The target was major sperm protein from Trichinella: MEKNSEEIAVIPKGDIWLNWPCLGDQVTNMQIINTGNRPLAWQLSSNHEERYQFMPSRGSLLGNSSVKVCITVKAFSLEAENLELIDDEIIVQWVEDREQRAKFNPKLFDQAKAKWKSVRVRYNA

The starting antibody Fv, numbered sequentially along each chain, was: VH: EVQLVESGGGLVQPGGSLRLSCAASGFSSLILETHWVRQAPGKGLEWVASIDLNSGVTSYADSVKGRFTISADTSKNTAYLQMNSLRAEDTAVYYCARVHAGGSGDSENAVYFKYWGQGTLVTVSS VL: DIQMTQSPSSLSASVGDRVTITCRASQSDIEDLAWYQQKPGKAPKLLIYSIDELKSGVPSRFSGSRSGTDFTLTISSLQPEDFATYYCQQSYDTPTFGQGTKVEIK

Structure prediction before any mutation:
């Protein structure tokens, strides 16, 4: 199997880096790109929903189109020894919209197994 | 605190049935997959089954197809493994595990087991 | 069916030794691999994912690498808590595990 047939690309390709300490809200961006020809429905989540907010957090992507997502990280604190234990992730999930509709339809996620891709969030000390 | 707790193991005769449960707590609303992995005494790890917690799509190892059924009740944050027509070779510790979504730049749908329960012993013996 | 062949099946080592464990994939298109540590009576513990990414909290003496279809777990200086059985795992089609490598006290 060839590894170059992915449907979704994410920018940055590597980790998202933010500053430590996170004493106030921080804002950054990511880009989600539909590299194929088929329309996709997509949504974002995190294993730390209390920290990460996304605008937009879900939508549709026509073939060969992209969306920029604003990520807001809420202020939070950790003991210094726990910074190395951060395992924060942002997950992009998507399903094909076989009827090629551009408007987001959340029921598509109940009807098919979504694909996913993760982006690790790291903090500069 | 993230936890997975298996229950329902025990001693059962060949041809019998048993239902295992995997209760999850402390997870965020991030929903991927729950898997069952078993380990026969003194042997290695063997993947058994998976369920996608959103769509309900399941997958099974050839060794258990037609005999085992994985299911989930997301309102109770619990997955189940219904085991029918049990055989001696099904004797094992059964672990439930949840998927880690992988690192940045990985292939789509990378499956790594970050979270494991403590295991529940199933013994199939006359 | 993807098969993961681990070698050696067991090894004896002393504290401070450099230990290497190899897992060979039956197919060349394996891009995702994990390593687990398991102690007797305990669930497996994820050490490394994505071939070479250490899980949070795993000591830096553990490392993973790849050459072609050969994946290697290395412990640079073995510690008393590292005596355990190690498994590789891939997920290309369905998750499959290597048969395990037991690391014992010499």

All structures and binding effects described here were predicted by computation, and none was measured in a laboratory.

Round 1 changed S to A at heavy position 28, in CDR-H1, and predicted binding stayed about the same. The serine had hydrogen-bonded to the backbone of target S46 and rested against N47, whereas alanine, lacking the hydroxyl, held no lasting contact. Those interactions therefore seemed dispensable. The starting design remained the incumbent, the best design so far.

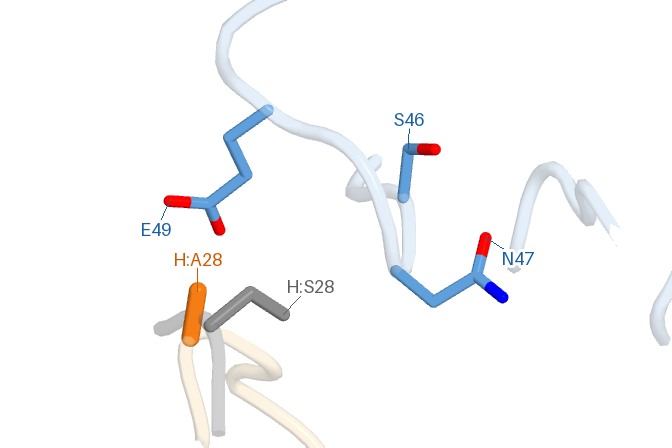
S to A at heavy position 28, with the old side chain in gray, the new one in orange and target S46, N47 and E49 in blue. Each close-up shows one of several predicted models, with close polar atoms joined by dashes; a bond that most other predictions lack is treated as absent in the text.

In round 2, G to H at heavy position 105, in CDR-H3, was expected to make little difference. Glycine had only grazed target S118. Histidine lay against target G14, and heavy E108 gained a salt bridge to target K115, while heavy S104 lost its hydrogen bond to the target R120 backbone. The substitution was not kept.

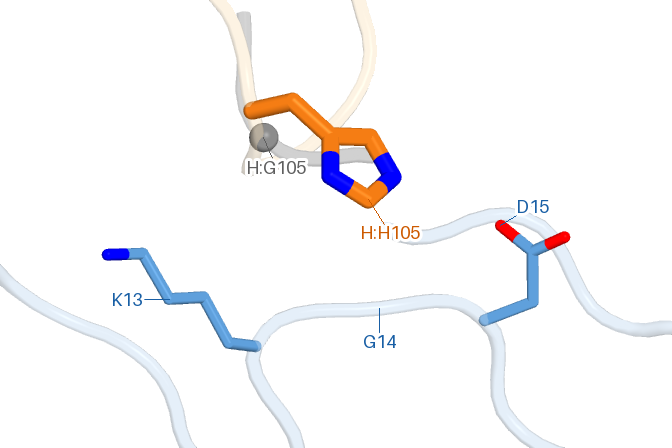
G to H at heavy position 105, with target K13, G14 and D15.

Round 3 replaced L with F at heavy position 32, in CDR-H1, leaving predicted binding essentially unchanged. The larger ring kept leucine's contact with target W116 and also reached I91 and Q93. CDR-H3 gained hydrogen bonds to target A114, K117 and S118 but lost the one to R120. The broader contact brought no evident advantage, and leucine stayed.

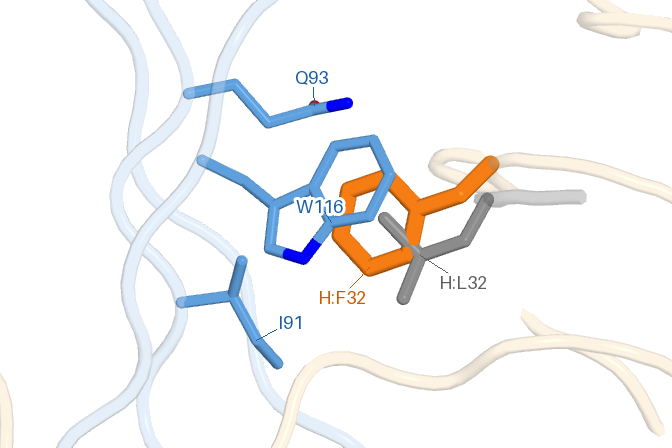
L to F at heavy position 32, with target I91, Q93 and W116.

Round 4 combined V to I at heavy position 99 with E to V at heavy position 108, both in CDR-H3, and the variant was predicted to bind better. The longer isoleucine settled against target W116, which valine had only brushed. Heavy E108 had contacted target E6 and W94 and hydrogen-bonded to the backbone of E7 and I8, but its negative charge lay close to that of E7. Heavy V108 instead sat against target W94, K115 and K117. Closer nonpolar packing and relief of that repulsion may both have contributed, although heavy D106 now approached the like-charged target E6. Neither substitution was tested alone, and both entered the new incumbent.

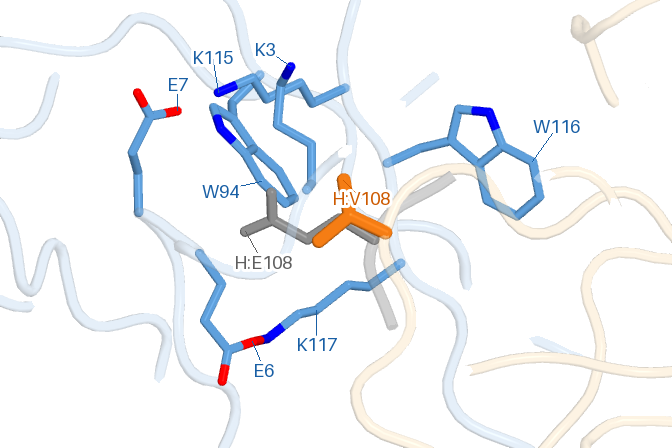
E to V at heavy position 108, with target residues including E6, E7, W94, K115 and K117.

The round 5 substitution, I to K at heavy position 31 in CDR-H1, was expected to help. Both residues only skimmed target Q93, so direct contacts did not explain the gain. Elsewhere, heavy G105 formed a backbone hydrogen bond with target S118, and heavy D106 no longer lay close to target E6, suggesting an indirect effect. K31 was carried forward.

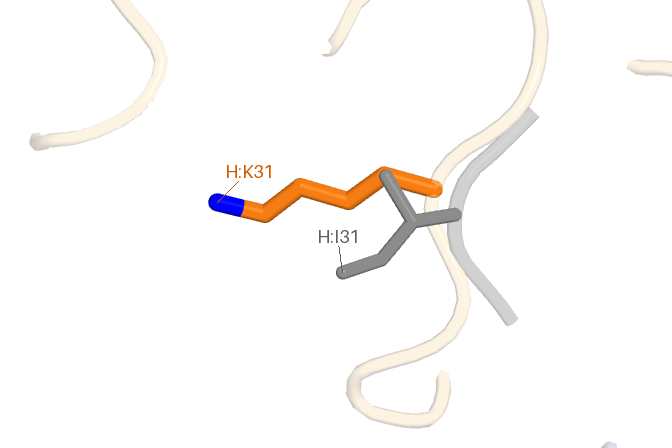
I to K at heavy position 31, with no target residue near enough to draw.

Round 6 paired L to I at heavy position 30, in CDR-H1, with T to S at heavy position 58, in CDR-H2, and had no appreciable effect on predicted binding. In the incumbent, leucine had rested on target I91, and its isomer touched S46 and N47 as well. Position 58 made no persistent contact either way. These conservative substitutions appeared tolerated, but neither was retained.

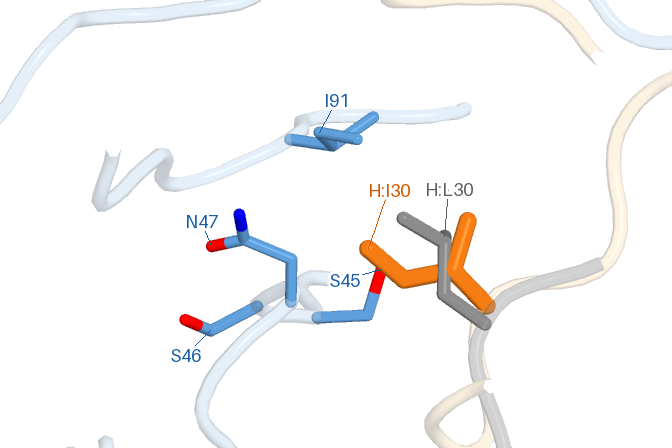
L to I at heavy position 30, with target S45, S46, N47 and I91.

With S to G at heavy position 107, in CDR-H3, the round 7 design was predicted to bind better. Serine had marginal contact with target W116 and K117, and glycine had equally marginal contact with E6. Light Y92 came to rest on target N4, while the backbone bond between heavy G105 and target S118 disappeared. Glycine permits backbone angles that other residues disfavor and may have let the loop settle more comfortably. This design became the incumbent.

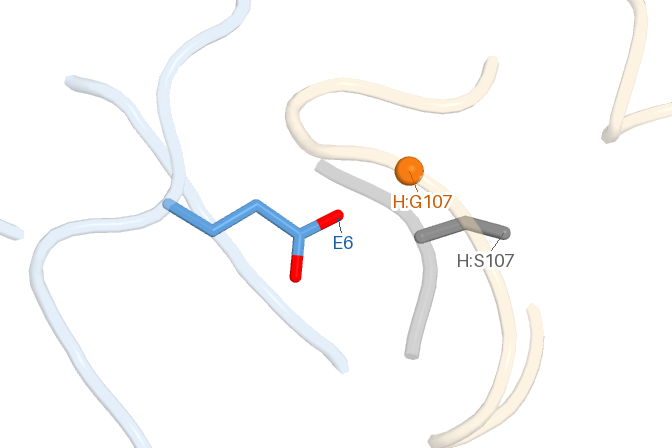
S to G at heavy position 107, with target E6.

Round 8 introduced G to Y at heavy position 102, in CDR-H3, which was expected to hurt binding greatly. The backbone hydrogen bond to target S118 survived, but the ring added no steady contact. Heavy V108 lost its packing with target N4 and E6, and heavy S29 its backbone bond to target E49, although the light chain gained contacts with target K3 and R120. The added bulk may have shifted the binder. Glycine was retained.

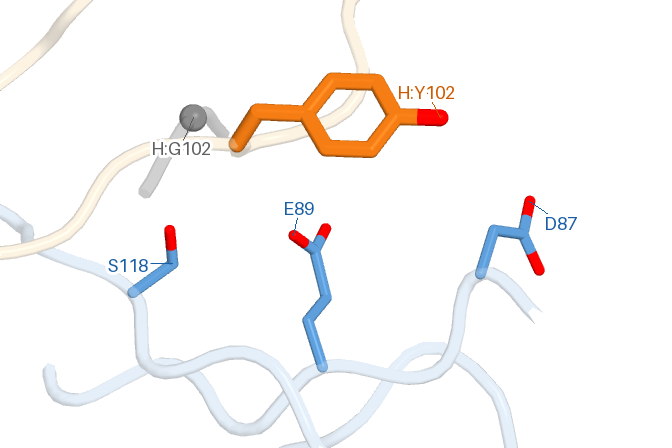
G to Y at heavy position 102, with target D87, E89 and S118.

In round 9, D to R at heavy position 52, in CDR-H2, gave a design predicted to bind far worse. Aspartate had lain against target K113, so a longer, positive side chain could have crowded and repelled that lysine. The variant could not be placed reliably on the target, leaving this explanation tentative. The incumbent stood.

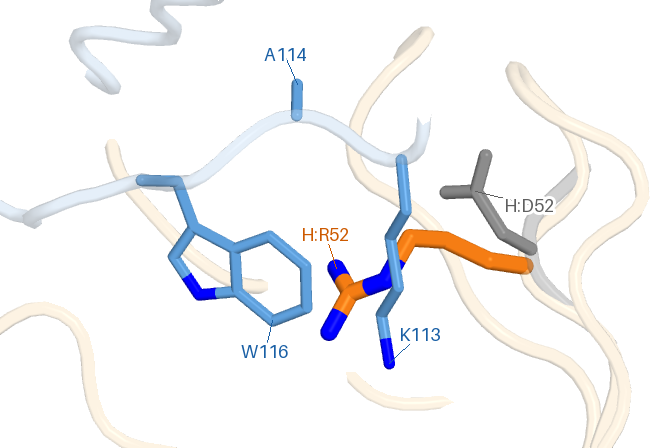
D to R at heavy position 52, overlaid on the earlier design's pose, with target K113, A114 and W116.

Round 10 changed D to Y at heavy position 106 and N to D at heavy position 109, both in CDR-H3; together they were expected to hurt severely. Heavy D106 had scarcely reached target E6, whereas N109 had packed against target K115 and W116 and hydrogen-bonded to the backbone of A114 and W116. An aspartate side chain cannot donate hydrogen bonds as asparagine's amide does, which offered a plausible cause. However, the modelled arrangement was too uncertain to interpret and the substitutions were not separated. Both were discarded.

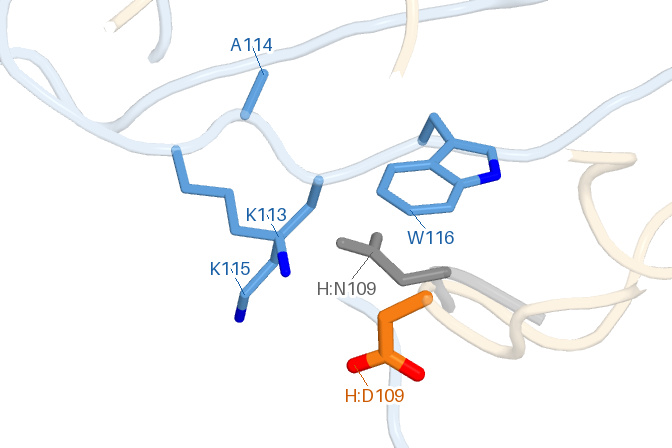
N to D at heavy position 109, with target K113, A114, K115 and W116.

After L to W at heavy position 32, the round 11 variant was predicted to bind much worse. Tryptophan met target I91 and Q93 but gave up W116. Heavy S28 also left target N47, and light E53 lost its salt bridge to target R120. Because phenylalanine had kept W116 and been tolerated in an earlier background, the larger indole probably exceeded the available room. Leucine remained.

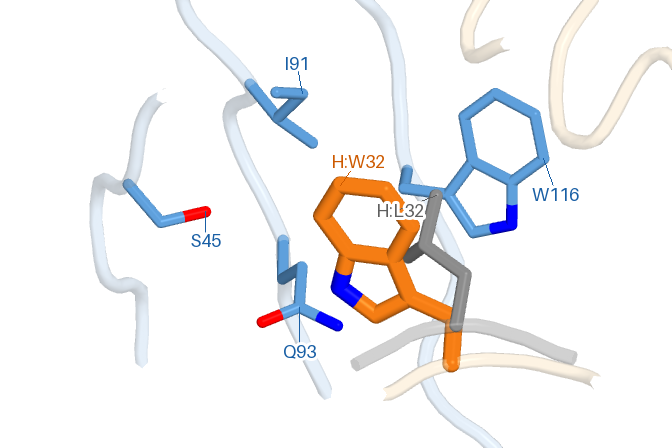
L to W at heavy position 32, with target S45, I91, Q93 and W116.

Round 12 tested G to I at heavy position 102, and the expected harm was large. The branched residue made only glancing contact with target E89 and S118 and lost glycine's backbone hydrogen bond to S118. Along the loop, heavy A101 gained target W116, but heavy S104 and V108 parted from target G14 and N4, respectively. Taken with the tyrosine result, this suggested a need for glycine's small size or flexibility. The incumbent was unchanged.

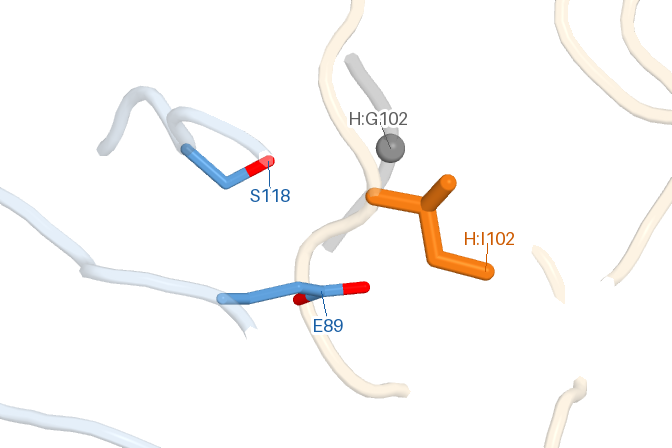
G to I at heavy position 102, with target E89 and S118.

Round 13 joined H to G at heavy position 100 with A to M at heavy position 101, in CDR-H3, and the design was predicted to bind far worse. Histidine's packing and hydrogen bond with target E89 dwindled to a faint touch. Methionine exchanged alanine's contact with target I91 for W116 and S118, and bonded to E89 through its backbone. These new contacts apparently did not compensate, though the damage could not be assigned to either substitution. Neither was adopted.

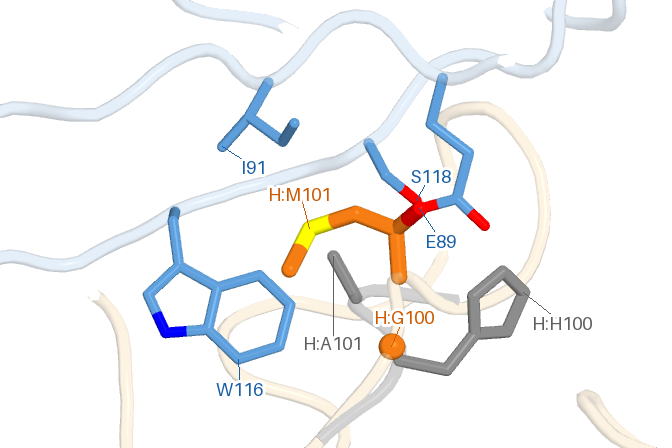
H to G at heavy position 100 and A to M at heavy position 101, with target E89, I91, W116 and S118.

In round 14, K to T at heavy position 31 was expected to hurt substantially. Lysine's slight contact with target Q93 vanished, heavy L32 picked up Q93, and light Y92 moved from target N4 to K3. Such small changes did not account for the size of the effect. Lysine, now favored over both isoleucine and threonine, stayed.

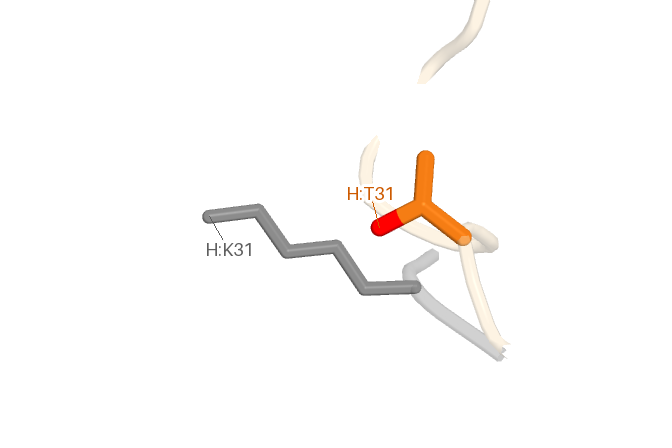
K to T at heavy position 31, with no target residue within drawing range.

Round 15 made two substitutions, S to R at heavy position 28 and Y to R at light position 92 in CDR-L3, and the result was predicted to bind worse. Heavy R28 traded contact with target N47 for a salt bridge to E50, while light R92 lost tyrosine's contact with target N4. Neighboring heavy S29 and L30 also lost interactions with target E49 and S46. The losses seemingly outweighed the new charge pair, and the incumbent was kept.

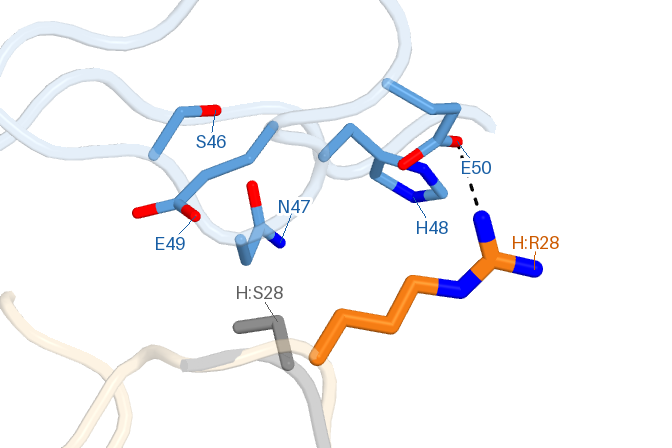
S to R at heavy position 28, with target S46, N47, H48, E49 and E50.

V to P at heavy position 57, in CDR-H2, followed in round 16 and was expected to hurt markedly. Valine had packed against target K113, which proline hardly reached, and CDR-H1 lost interactions with target S46, N47 and E49. Proline restricts the backbone and removes its amide hydrogen, so it may have distorted the loop and changed how the heavy chain sat. Valine was retained.

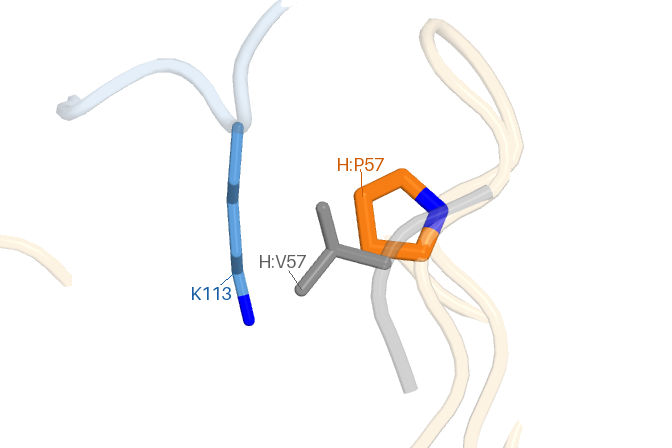
V to P at heavy position 57, with target K113.

Round 17 coupled D to S at heavy position 52 with T to S at heavy position 58, yielding a design predicted to bind worse. Heavy S52 only brushed target K113, and position 58 again had no stable contact. Heavy N54 gained hydrogen bonds to the backbone of target F109 and A112, apparently without making up the difference. Since S58 had been tolerated in the round 6 pair, loss of the negative charge beside K113 was the likelier cause, consistent with the arginine result. Neither substitution was kept.

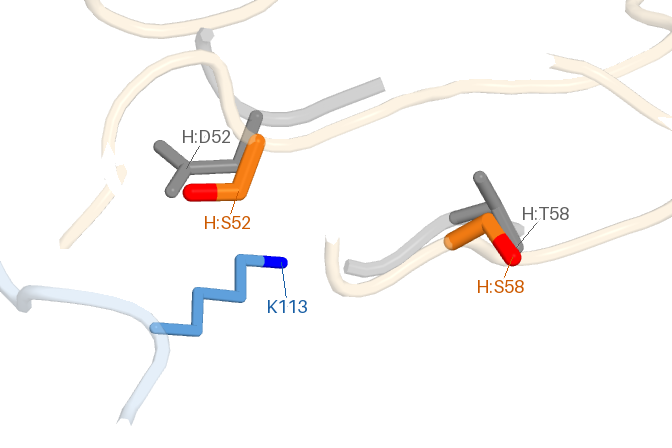
D to S at heavy position 52 and T to S at heavy position 58, with target K113.

The best design overall was the incumbent from round 7, carrying I to K at position 31, V to I at 99, S to G at 107 and E to V at 108, all in the heavy chain. It was predicted to bind far better than the start, with moderate confidence in the modelled interface. Its sequence was: VH: EVQLVESGGGLVQPGGSLRLSCAASGFSSLKLETHWVRQAPGKGLEWVASIDLNSGVTSYADSVKGRFTISADTSKNTAYLQMNSLRAEDTAVYYCARIHAGGSGDGVNAVYFKYWGQGTLVTVSS VL: DIQMTQSPSSLSASVGDRVTITCRASQSDIEDLAWYQQKPGKAPKLLIYSIDELKSGVPSRFSGSRSGTDFTLTISSLQPEDFATYYCQQSYDTPTFGQGTKVEIK

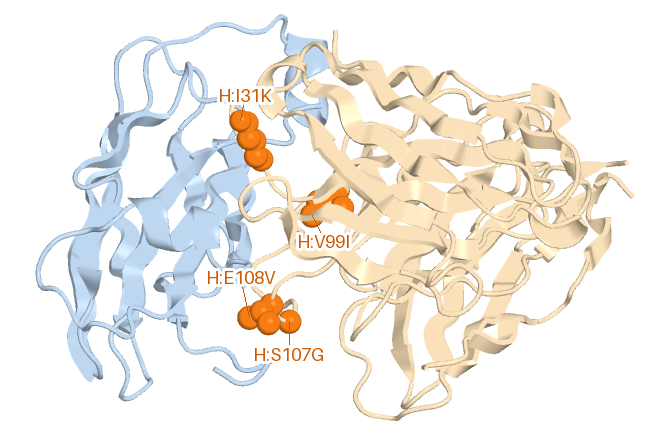
The final complex, with the target in pale blue, the binder in pale orange and side chains that differ from the start as orange spheres.

The predictions favored a binder that covered target I91, W94 and W116 with modestly sized nonpolar side chains, supplied by heavy L30, L32, I99, A101 and V108. Hydrogen bonds from heavy H100 to target E89, heavy G102 to target S118 and the amide-bearing heavy N109 to the target A114 and W116 backbone appeared to hold CDR-H3 in place. Charges were complementary around this patch: heavy E33 and D52 joined V57 beside target K113, heavy K114 paired with target D87, light E53 with target R120 and R122, and light D93 with target K3.

The predictions also favored glycine at heavy positions 102 and 107 and, for reasons the contacts left unclear, lysine at 31. In the heavy chain, they disfavored bulk at 102, tryptophan at 32, arginine at 52 and proline at 57, along with the paired substitutions that removed D52, H100 or N109 and the pair of arginines at heavy 28 and light 92. An added contact alone was not a reliable sign of better predicted binding.